The target is D,D-heptose 1,7-bisphosphate phosphatase from Pseudomonadota.

Target sequence: MSKQQYLIFLDRDGTLIHHIPYLCDPEHVQLLPGVKHGLKQLKAAGHLLFLHTNQSGVGRGYFPLQKAVECNNKMLKLLDDEIPLFEEICIAPEHPDKPQIYRKPSPKFALEMCKKYSVLPDRVIYVGDTPSDLLAAKNAGGTAVGVNTGDGPLRDKLRQQGLDKIFTVFDSFEEAVHYLLSNT

Starting binder sequence: HHLSPKEKETKASQLGHDMRDHLFAIKQLLGKNEQAVKNIMKDLKSAHRKLSKLNKKLADKLKNIVKEAKKIVDEGGSVKDMENLIKKIEKILQ

Co-folded model of the target and the binder:
């Protein structure tokens, strides 16, 4: 059986850690259930993992980029990873009313990683808790898996945008990982 | 270009949730960064003004939220005051 390597882009807030709007205090970073184990399973399956987080609090002037980095570092410490889990990390700082260079649903980070790792865009997978995460995958030419672990019911947000028939949503990160391991 | 009724409803819902998120940001920074809190307060008022153009009924329900937030910020209110205000806006947005 041939194994397929995918580039899996993971949202942070509401996917890997508990969602807090405009989180800037590393002491409030908490892993969601099953995240540590699930990430290790995906890496052990041969996939490349990436972190892609929208942090508009930076572009809004609410906190400096360093606070977003500190929150990422706290998450990485909680993962207690002997081997780096993420190949690359993108913190998209743009104000939502400004041009969206790296801010999801922009596919730019994913397409750059496809070029860097010599992979076609159909090998892109996004895992996230918002429509923008799922649309970033679609815009790159990849696929997405939603998780209902963030702020409010993702299925309802997708229905409001006419996207509920396009994307599959799971109730936990663990279920999303099981699906990915079975279908890649 | 004008928004369809469905687009207005979606954007109004997003603006309402943006206002709640601004209250969370104020809560995190109250007493820690006065200028950031003032900037967030301006964004809260701007979101409310945009909402009033799209959904007057919801904007009217949220008018006291903006007034209470301003009072807490201007008069040296507490994190607990902000927590109570967040509960109020969440109930309105249900």
């Amino acid at each position: 059986m041939s194994k397929q390597q995918y580039l899996i882009f993971l949202d942070r807030d509401g996917t890997l850690i508990h969602h807090i709007p405009y989180l800037c205090d590393p002491e409030h970073v908490q892993l969601l259930p099953g995240v540590k184990h699930g990430l290790k399973q995906l890496k052990a399956a041969g996939h490349l993992l990436f972190l892609h987080t929208n942090q508009s609090g930076v572009g809004r002037g609410y906190f400096p980029l360093q606070k977003a980095v500190e929150c990422n570092n706290k998450m990485l410490k909680l993962l207690d990873d002997e081997i780096p889990l993420f190949e690359e990390i993108c913190i998209a700082p743009e104000h939502p009313d400004k041009p969206q260079i790296y801010r999801k649903p922009s596919p730019k980070f994913a397409l750059e990683m496809c070029k860097k790792y010599s992979v076609l865009p159909d090998r892109v997978i996004y895992v996230g808790d918002t429509p923008s995460d799922l649309l970033a995958a679609k815009n790159a030419g990849g696929t997405a898996v939603g998780v209902n672990t963030g702020d409010g019911p993702l299925r309802d947000k997708l229905r409001q945008q006419g996207l509920d028939k396009i994307f599959t949503v799971f109730d936990s990160f663990e279920e999303a990982v099981h699906y990915l391991l079975s279908n890649t | 270009h004008h928004l369809s009724p469905k687009e207005k409803e979606t954007k109004a819902s997003q603006l309402g949730h943006d206002m709640r998120d601004h209250l969370f940001a104020i809560k995190q920074l109250l007493g820690k960064n006065e200028q950031a809190v003032k900037n967030i307060m301006k964004d809260l008022k701007s979101a409310h003004r945009k909402l009033s153009k799209l959904n007057k009924k919801l904007a009217d329900k949220l008018k006291n939220i903006v007034k209470e937030a301003k009072k807490i910020v201007d008069e040296g209110g507490s994190v607990k005051d902000m927590e109570n205000l967040i509960k109020k806006i969440e109930k309105i947005l249900q």

The structures and binding effects here are predictions, and experiments might show something different.

Would you keep or drop a binder mutant with R to D at position 20 and L to R at position 29? R20 forms a salt bridge with target D151, while L29 grazes target C24 and Y62.

Result: Drop it; predicted binding suffers greatly. R29 hydrogen-bonds to the backbone of target Y22, but the salt bridge disappears, and D151 may repel the new acid.

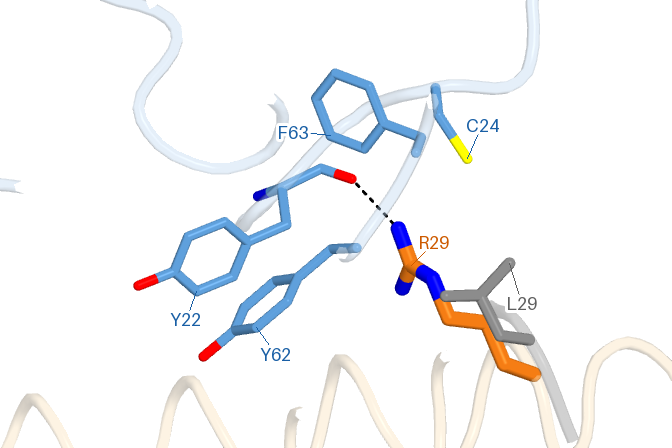
L to R at position 29 near target Y22, C24 and Y62, with the old side chain gray, the new one orange and target residues blue. Dashes in these pictures mark polar contacts in a single prediction; the description keeps to bonds found in a majority of the models.

Do H to K at position 17, H to F at 22, F to V at 24 and E to K at 34 reduce affinity? H22 hydrogen-bonds to target Y62, F24 rests on target P21, and the others have no steady contact.

Result: No, they raise predicted affinity, and this becomes the running best. K17 takes over the bridge to target D151 from R20, F22 lies against target Y22 and Y62, and V24 still meets target P21. Aromatic packing and charge pairing may both help, though no mutation is isolated.

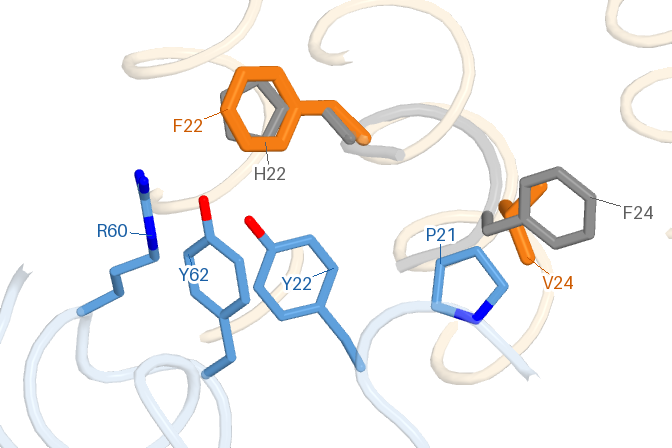
H to F at position 22 and F to V at 24, with target P21, Y22 and Y62.

May I ask whether G to A at position 16, K to H at 17, D to A at 21 and V to F at 24 loosen the hold? G16 has no steady contact, K17 pairs with target D151, and D21 and V24 touch target P21.

Result: Yes, the modelled hold is reduced. A21 adds contact with target Y22 and R20 regains target D151, but this may not repay the loss of K17's bridge and binder N39's hydrogen bond to target G61.

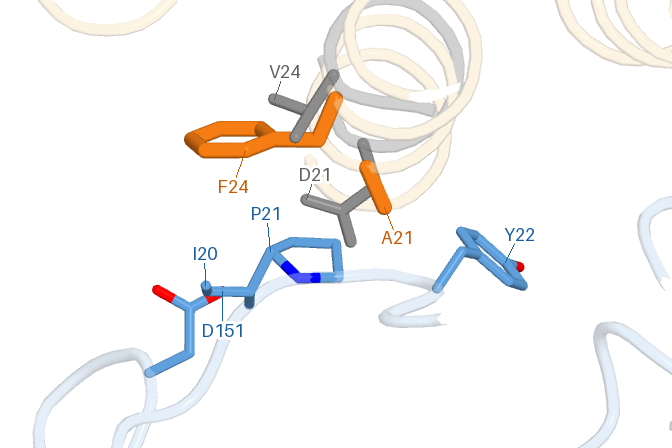
D to A at position 21 and V to F at 24, with target P21, Y22 and D151.

Consider R to L at position 20, F to Y at 22, A to S at 25 and N to Y at 39. Between them, the old residues touch target P21, Y22, G61 and Y62. Does this raise, lower or preserve binding?

Result: It lowers predicted binding sharply, leaving no reliable pose. Added hydroxyls and bulk may disturb packing around the target's tyrosines.

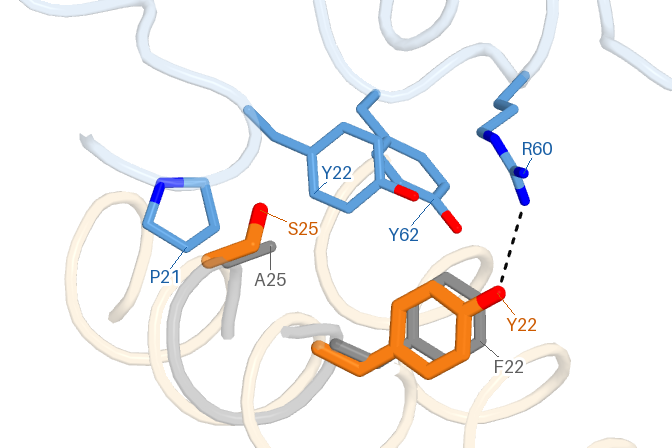
F to Y at position 22 and A to S at 25, with target Y22 and Y62.

Would you keep V to Y at position 24, L to F at 29, K to Y at 32 and I to W at 40? The originals meet target P21, C24, D25 (faintly) and Y62, respectively.

Result: Drop this mutant; computed binding suffers badly, and its placement is uncertain. So many large rings probably crowd the interface.

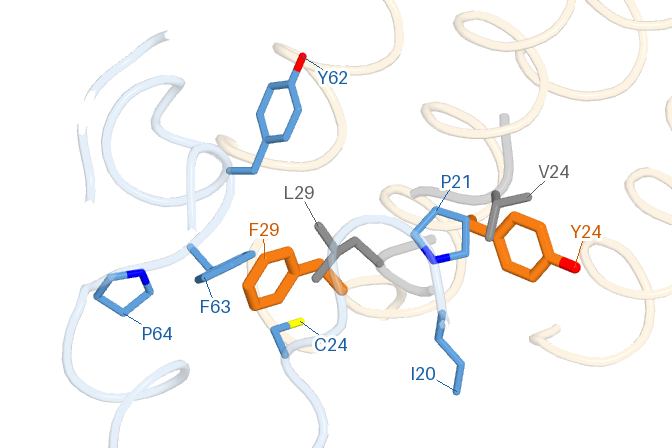
L to F at position 29 and V to Y at 24, with target P21, C24 and Y62.

Do R to D at position 20, D to T at 21, A to I at 36 and I to V at 40 reduce affinity? On the first helix, R20 and D21 lie by target P21; on the second, A36 and I40 press against target Y62.

Result: Yes, predicted affinity falls steeply. No dependable complex emerges, so contacts cannot tell us which mutation matters.

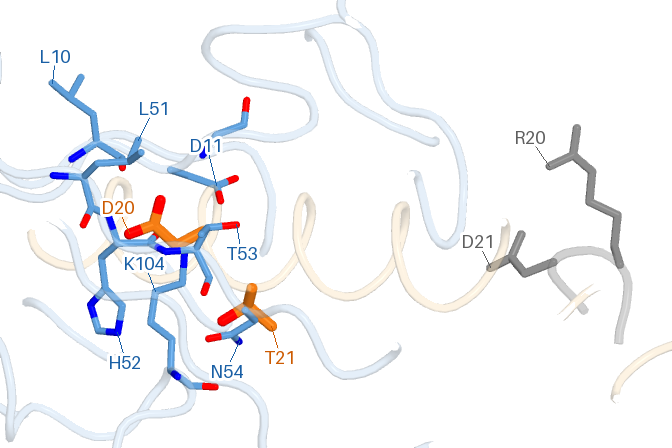
D to T at position 21 and R to D at 20, overlaid on the earlier pose, with target D11, R12 and H52.

Does A to L at position 25 alone loosen the hold? The alanine's methyl group sits against target Y22.

Result: Yes, the modelled hold is greatly reduced, with no convincing bound arrangement. Leucine likely needs more room than this spot offers.

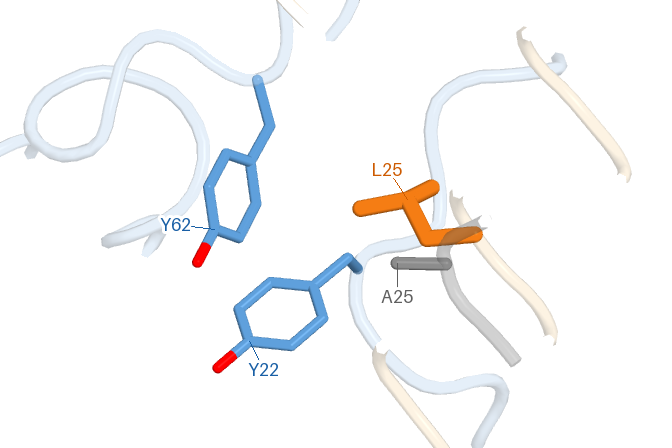
A to L at position 25, with target Y22 and Y62.

Consider T to I at position 10 and N to D at 33. T10 brushes target Q160, and N33, in a loop, has no steady partner. Does binding rise, fall or stay put?

Result: Predicted binding rises, and both mutations join the running best. I10 still only brushes Q160 and D33 finds no partner, so the contacts leave the gain unexplained.

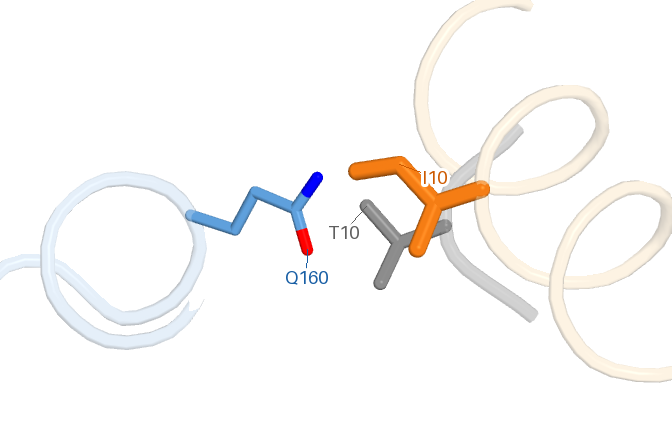
T to I at position 10, with target Q160.

Would you keep Q to Y at position 28 and K to I at 32? Q28 hydrogen-bonds to the target backbone at Y22 and C24, and K32 now forms a salt bridge with target D25.

Result: Drop them; predicted binding suffers heavily. Y28 leans on target I20 and H28, while I32 makes no lasting contact. The new packing seems a poor exchange for the polar bonds.

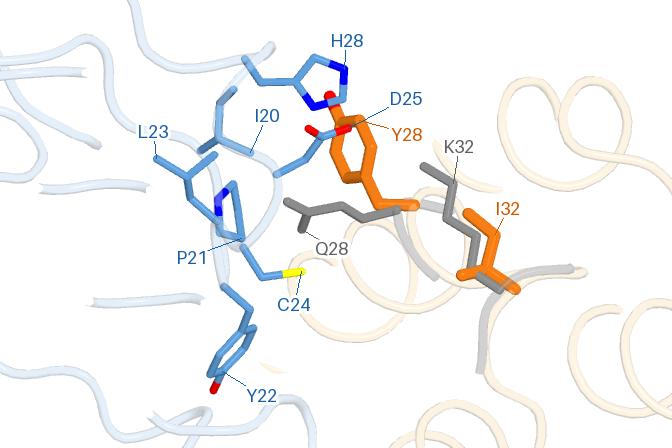
Q to Y at position 28 and K to I at 32, with target I20 through D25 and H28.

Does I to L at position 26 reduce affinity? This residue in the first helix has no steady contact with the target.

Result: No, it raises computed affinity, and L26 enters the running best. It stays off the target too, but neighbouring A25 now reaches target Y62, perhaps because the helix settles differently.

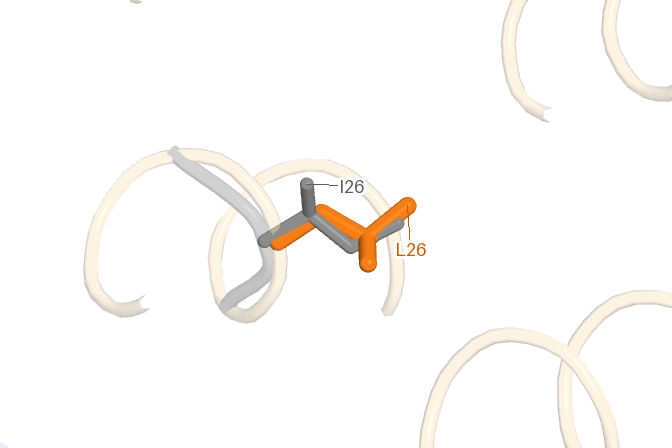
I to L at position 26, with no target residue near enough to draw.

Do you think Q to V at position 28 and A to M at 36 loosen the hold? Q28 bonds to the backbone of target P21, Y22 and C24, and A36 touches target Y62.

Result: Yes, the predicted hold is far weaker. M36 reaches target Y62 and F63, but binder L29 loses Y62. Valine's side chain cannot hydrogen-bond, which probably contributes.

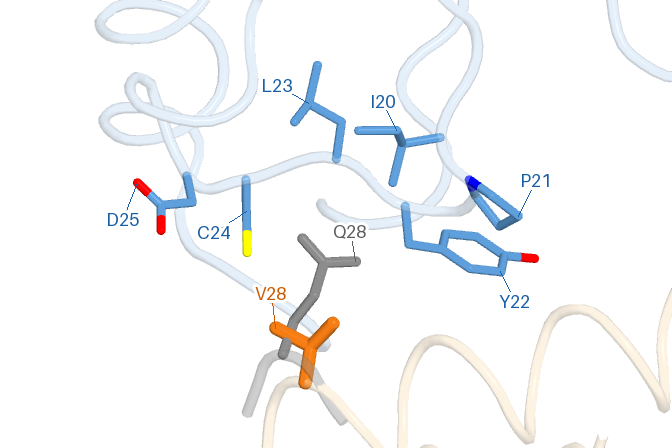
Q to V at position 28, with target P21, Y22 and C24.

Consider A to E at position 36, where the alanine rests against target Y62. Does it raise, lower or preserve binding?

Result: It lowers modelled binding greatly. E36 still meets Y62, but binder A25 and L29 lose that ring, and F22 loses target R60. A longer, charged side chain may wedge the surfaces apart.

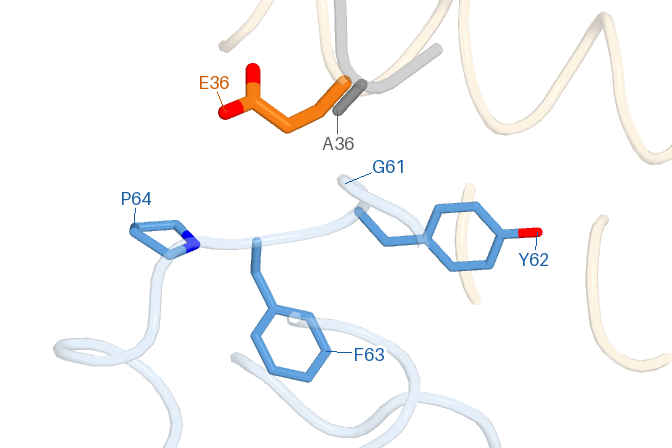
A to E at position 36, with target G61, Y62 and F63.

Would you keep Q to V at position 28 with L to I at 29? Q28 bonds to the target's loop backbone, and L29 nestles against target C24 and Y62.

Result: Drop them; predicted binding suffers. V28 merely skims C24, as I29 does Y62, suggesting that these side chains, branched close to the backbone, fit less snugly.

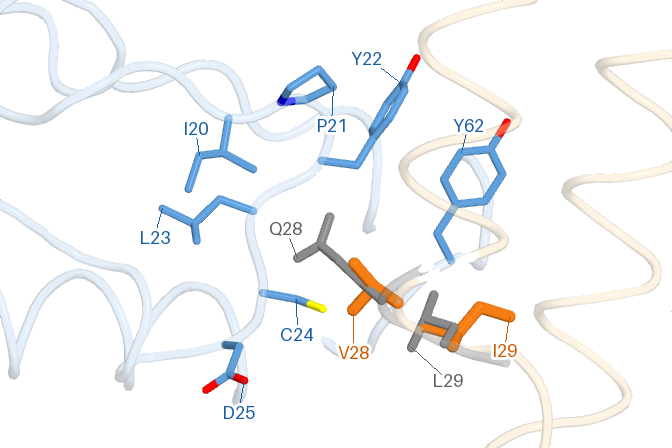
Q to V at position 28 and L to I at 29, with target Y22, C24 and Y62.

Do N to W at position 39 and D to Q at 43 reduce affinity? Both originals lie against target Y62. N39 also hydrogen-bonds to the backbone of target G61, while D43 hydrogen-bonds to Y62 and pairs with target R60.

Result: Yes, expected affinity drops sharply, with no trustworthy pose. Glutamine lacks the charge for R60, and tryptophan may be too bulky to replace asparagine.

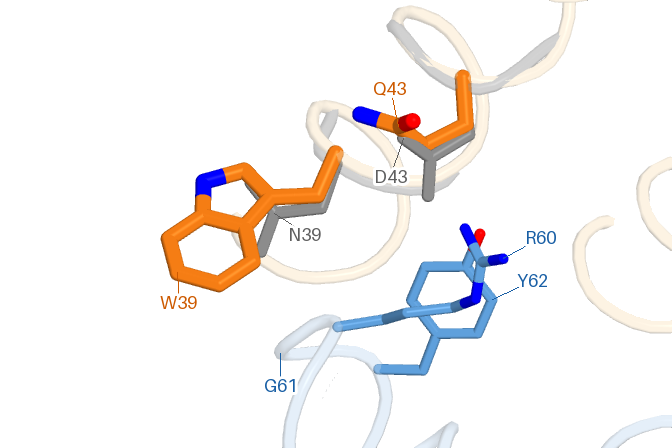
N to W at position 39 and D to Q at 43, overlaid on the earlier pose, with target R60, G61 and Y62.

Might D to A at position 21, L to I at 26, G to H at 31 and I to V at 89 loosen the hold? Only D21 steadily touches the target, at P21, close to the like-charged D151.

Result: Yes, the computed hold is much reduced. A21 adds target Y22, but K17 loses its salt bridge, and A25 and L29 lose target Y62. Undoing L26 may account for part of this.

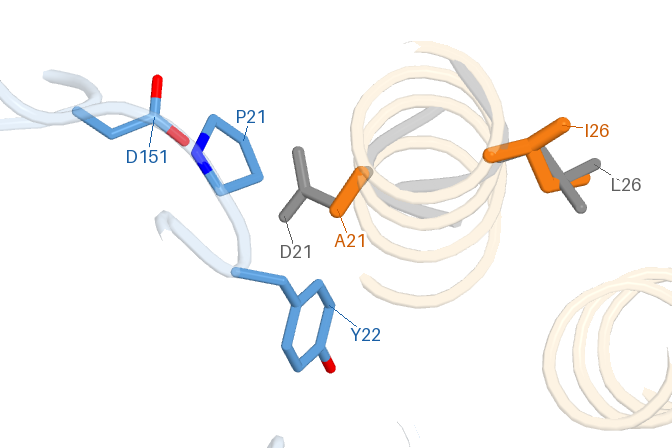
D to A at position 21 and L to I at 26, with target P21, Y22 and D151.

Consider P to K at position 5, I to L at 10, R to E at 20 and F to L at 22. P5 has no steady contact, I10 meets target Q160, R20 grazes target P21, and F22 spans target Y22, R60 and Y62. What happens to binding?

Result: Predicted binding falls. L10 keeps Q160, but L22 retains only Y62, and binder D43 loses its bridge to R60. Leucine may not cover the surface that the ring does.

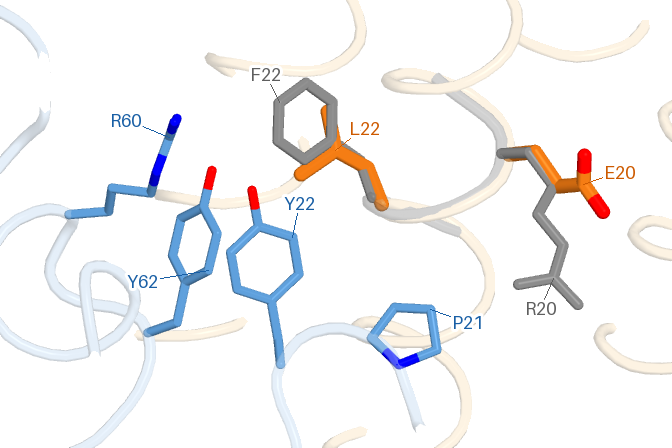
F to L at position 22 and R to E at 20, with target P21, Y22, R60 and Y62.

Would you keep D to G at position 21 and A to G at 25? D21 touches target P21, and A25 touches target Y22 and Y62.

Result: Drop them; modelled binding suffers severely. The glycines scarcely reach P21 and Y22, and K17 loses target D151. Glycine offers little packing surface and may also destabilize the helix.

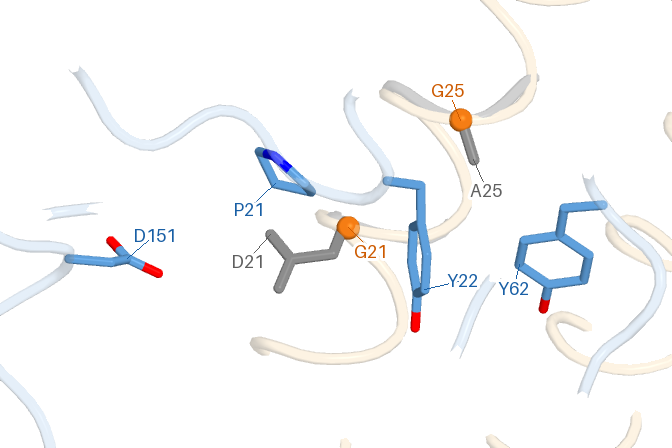
D to G at position 21 and A to G at 25, with target P21, Y22, Y62 and D151.

Does A to Y at position 25 reduce affinity? The alanine lies against both target Y22 and Y62.

Result: Yes, predicted affinity falls greatly. Y25 keeps both partners, adds target C24 and hydrogen-bonds to the backbone of Y62, yet binder Q28 loses its hydrogen bonds to the target. The ring probably pushes that loop out of reach.

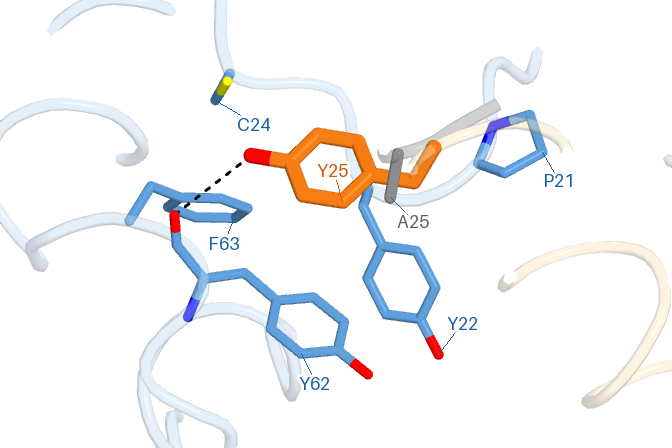
A to Y at position 25, with target Y22, C24 and Y62.

The best design overall carries T to I at position 10, H to K at 17, H to F at 22, F to V at 24, I to L at 26, N to D at 33 and E to K at 34. It is predicted to bind far better than the start, with a confidently modelled interface.

Final binder sequence: HHLSPKEKEIKASQLGKDMRDFLVALKQLLGKDKQAVKNIMKDLKSAHRKLSKLNKKLADKLKNIVKEAKKIVDEGGSVKDMENLIKKIEKILQ

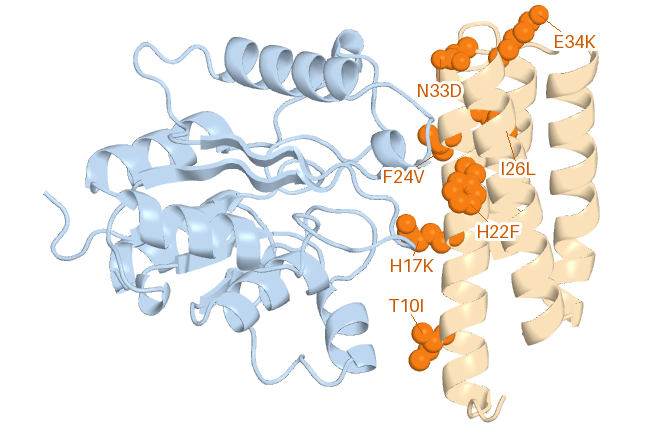
The final complex, with the target pale blue, the binder pale orange and side chains that differ from the start as orange spheres.

So what does this target want? The predictions favor a close fit against its loops around Y22 and Y62. On the binder, that means an aromatic F22, small alanines at 25 and 36, and aliphatic V24, L29 and I40, with leucine at 26 helping indirectly. They also favor amides at Q28 and N39 to hydrogen-bond to the target backbone, a positive K17 for target D151 and a negative D43 for target R60.

The predictions argue most directly against bulk at binder position 25 and glutamate at 36. Combined mutants also warn against crowding the interface with rings, placing glycines in the first helix or giving up Q28. Even replacing binder D21, despite its like-charged neighbour on the target, appears only in mutants that fare worse.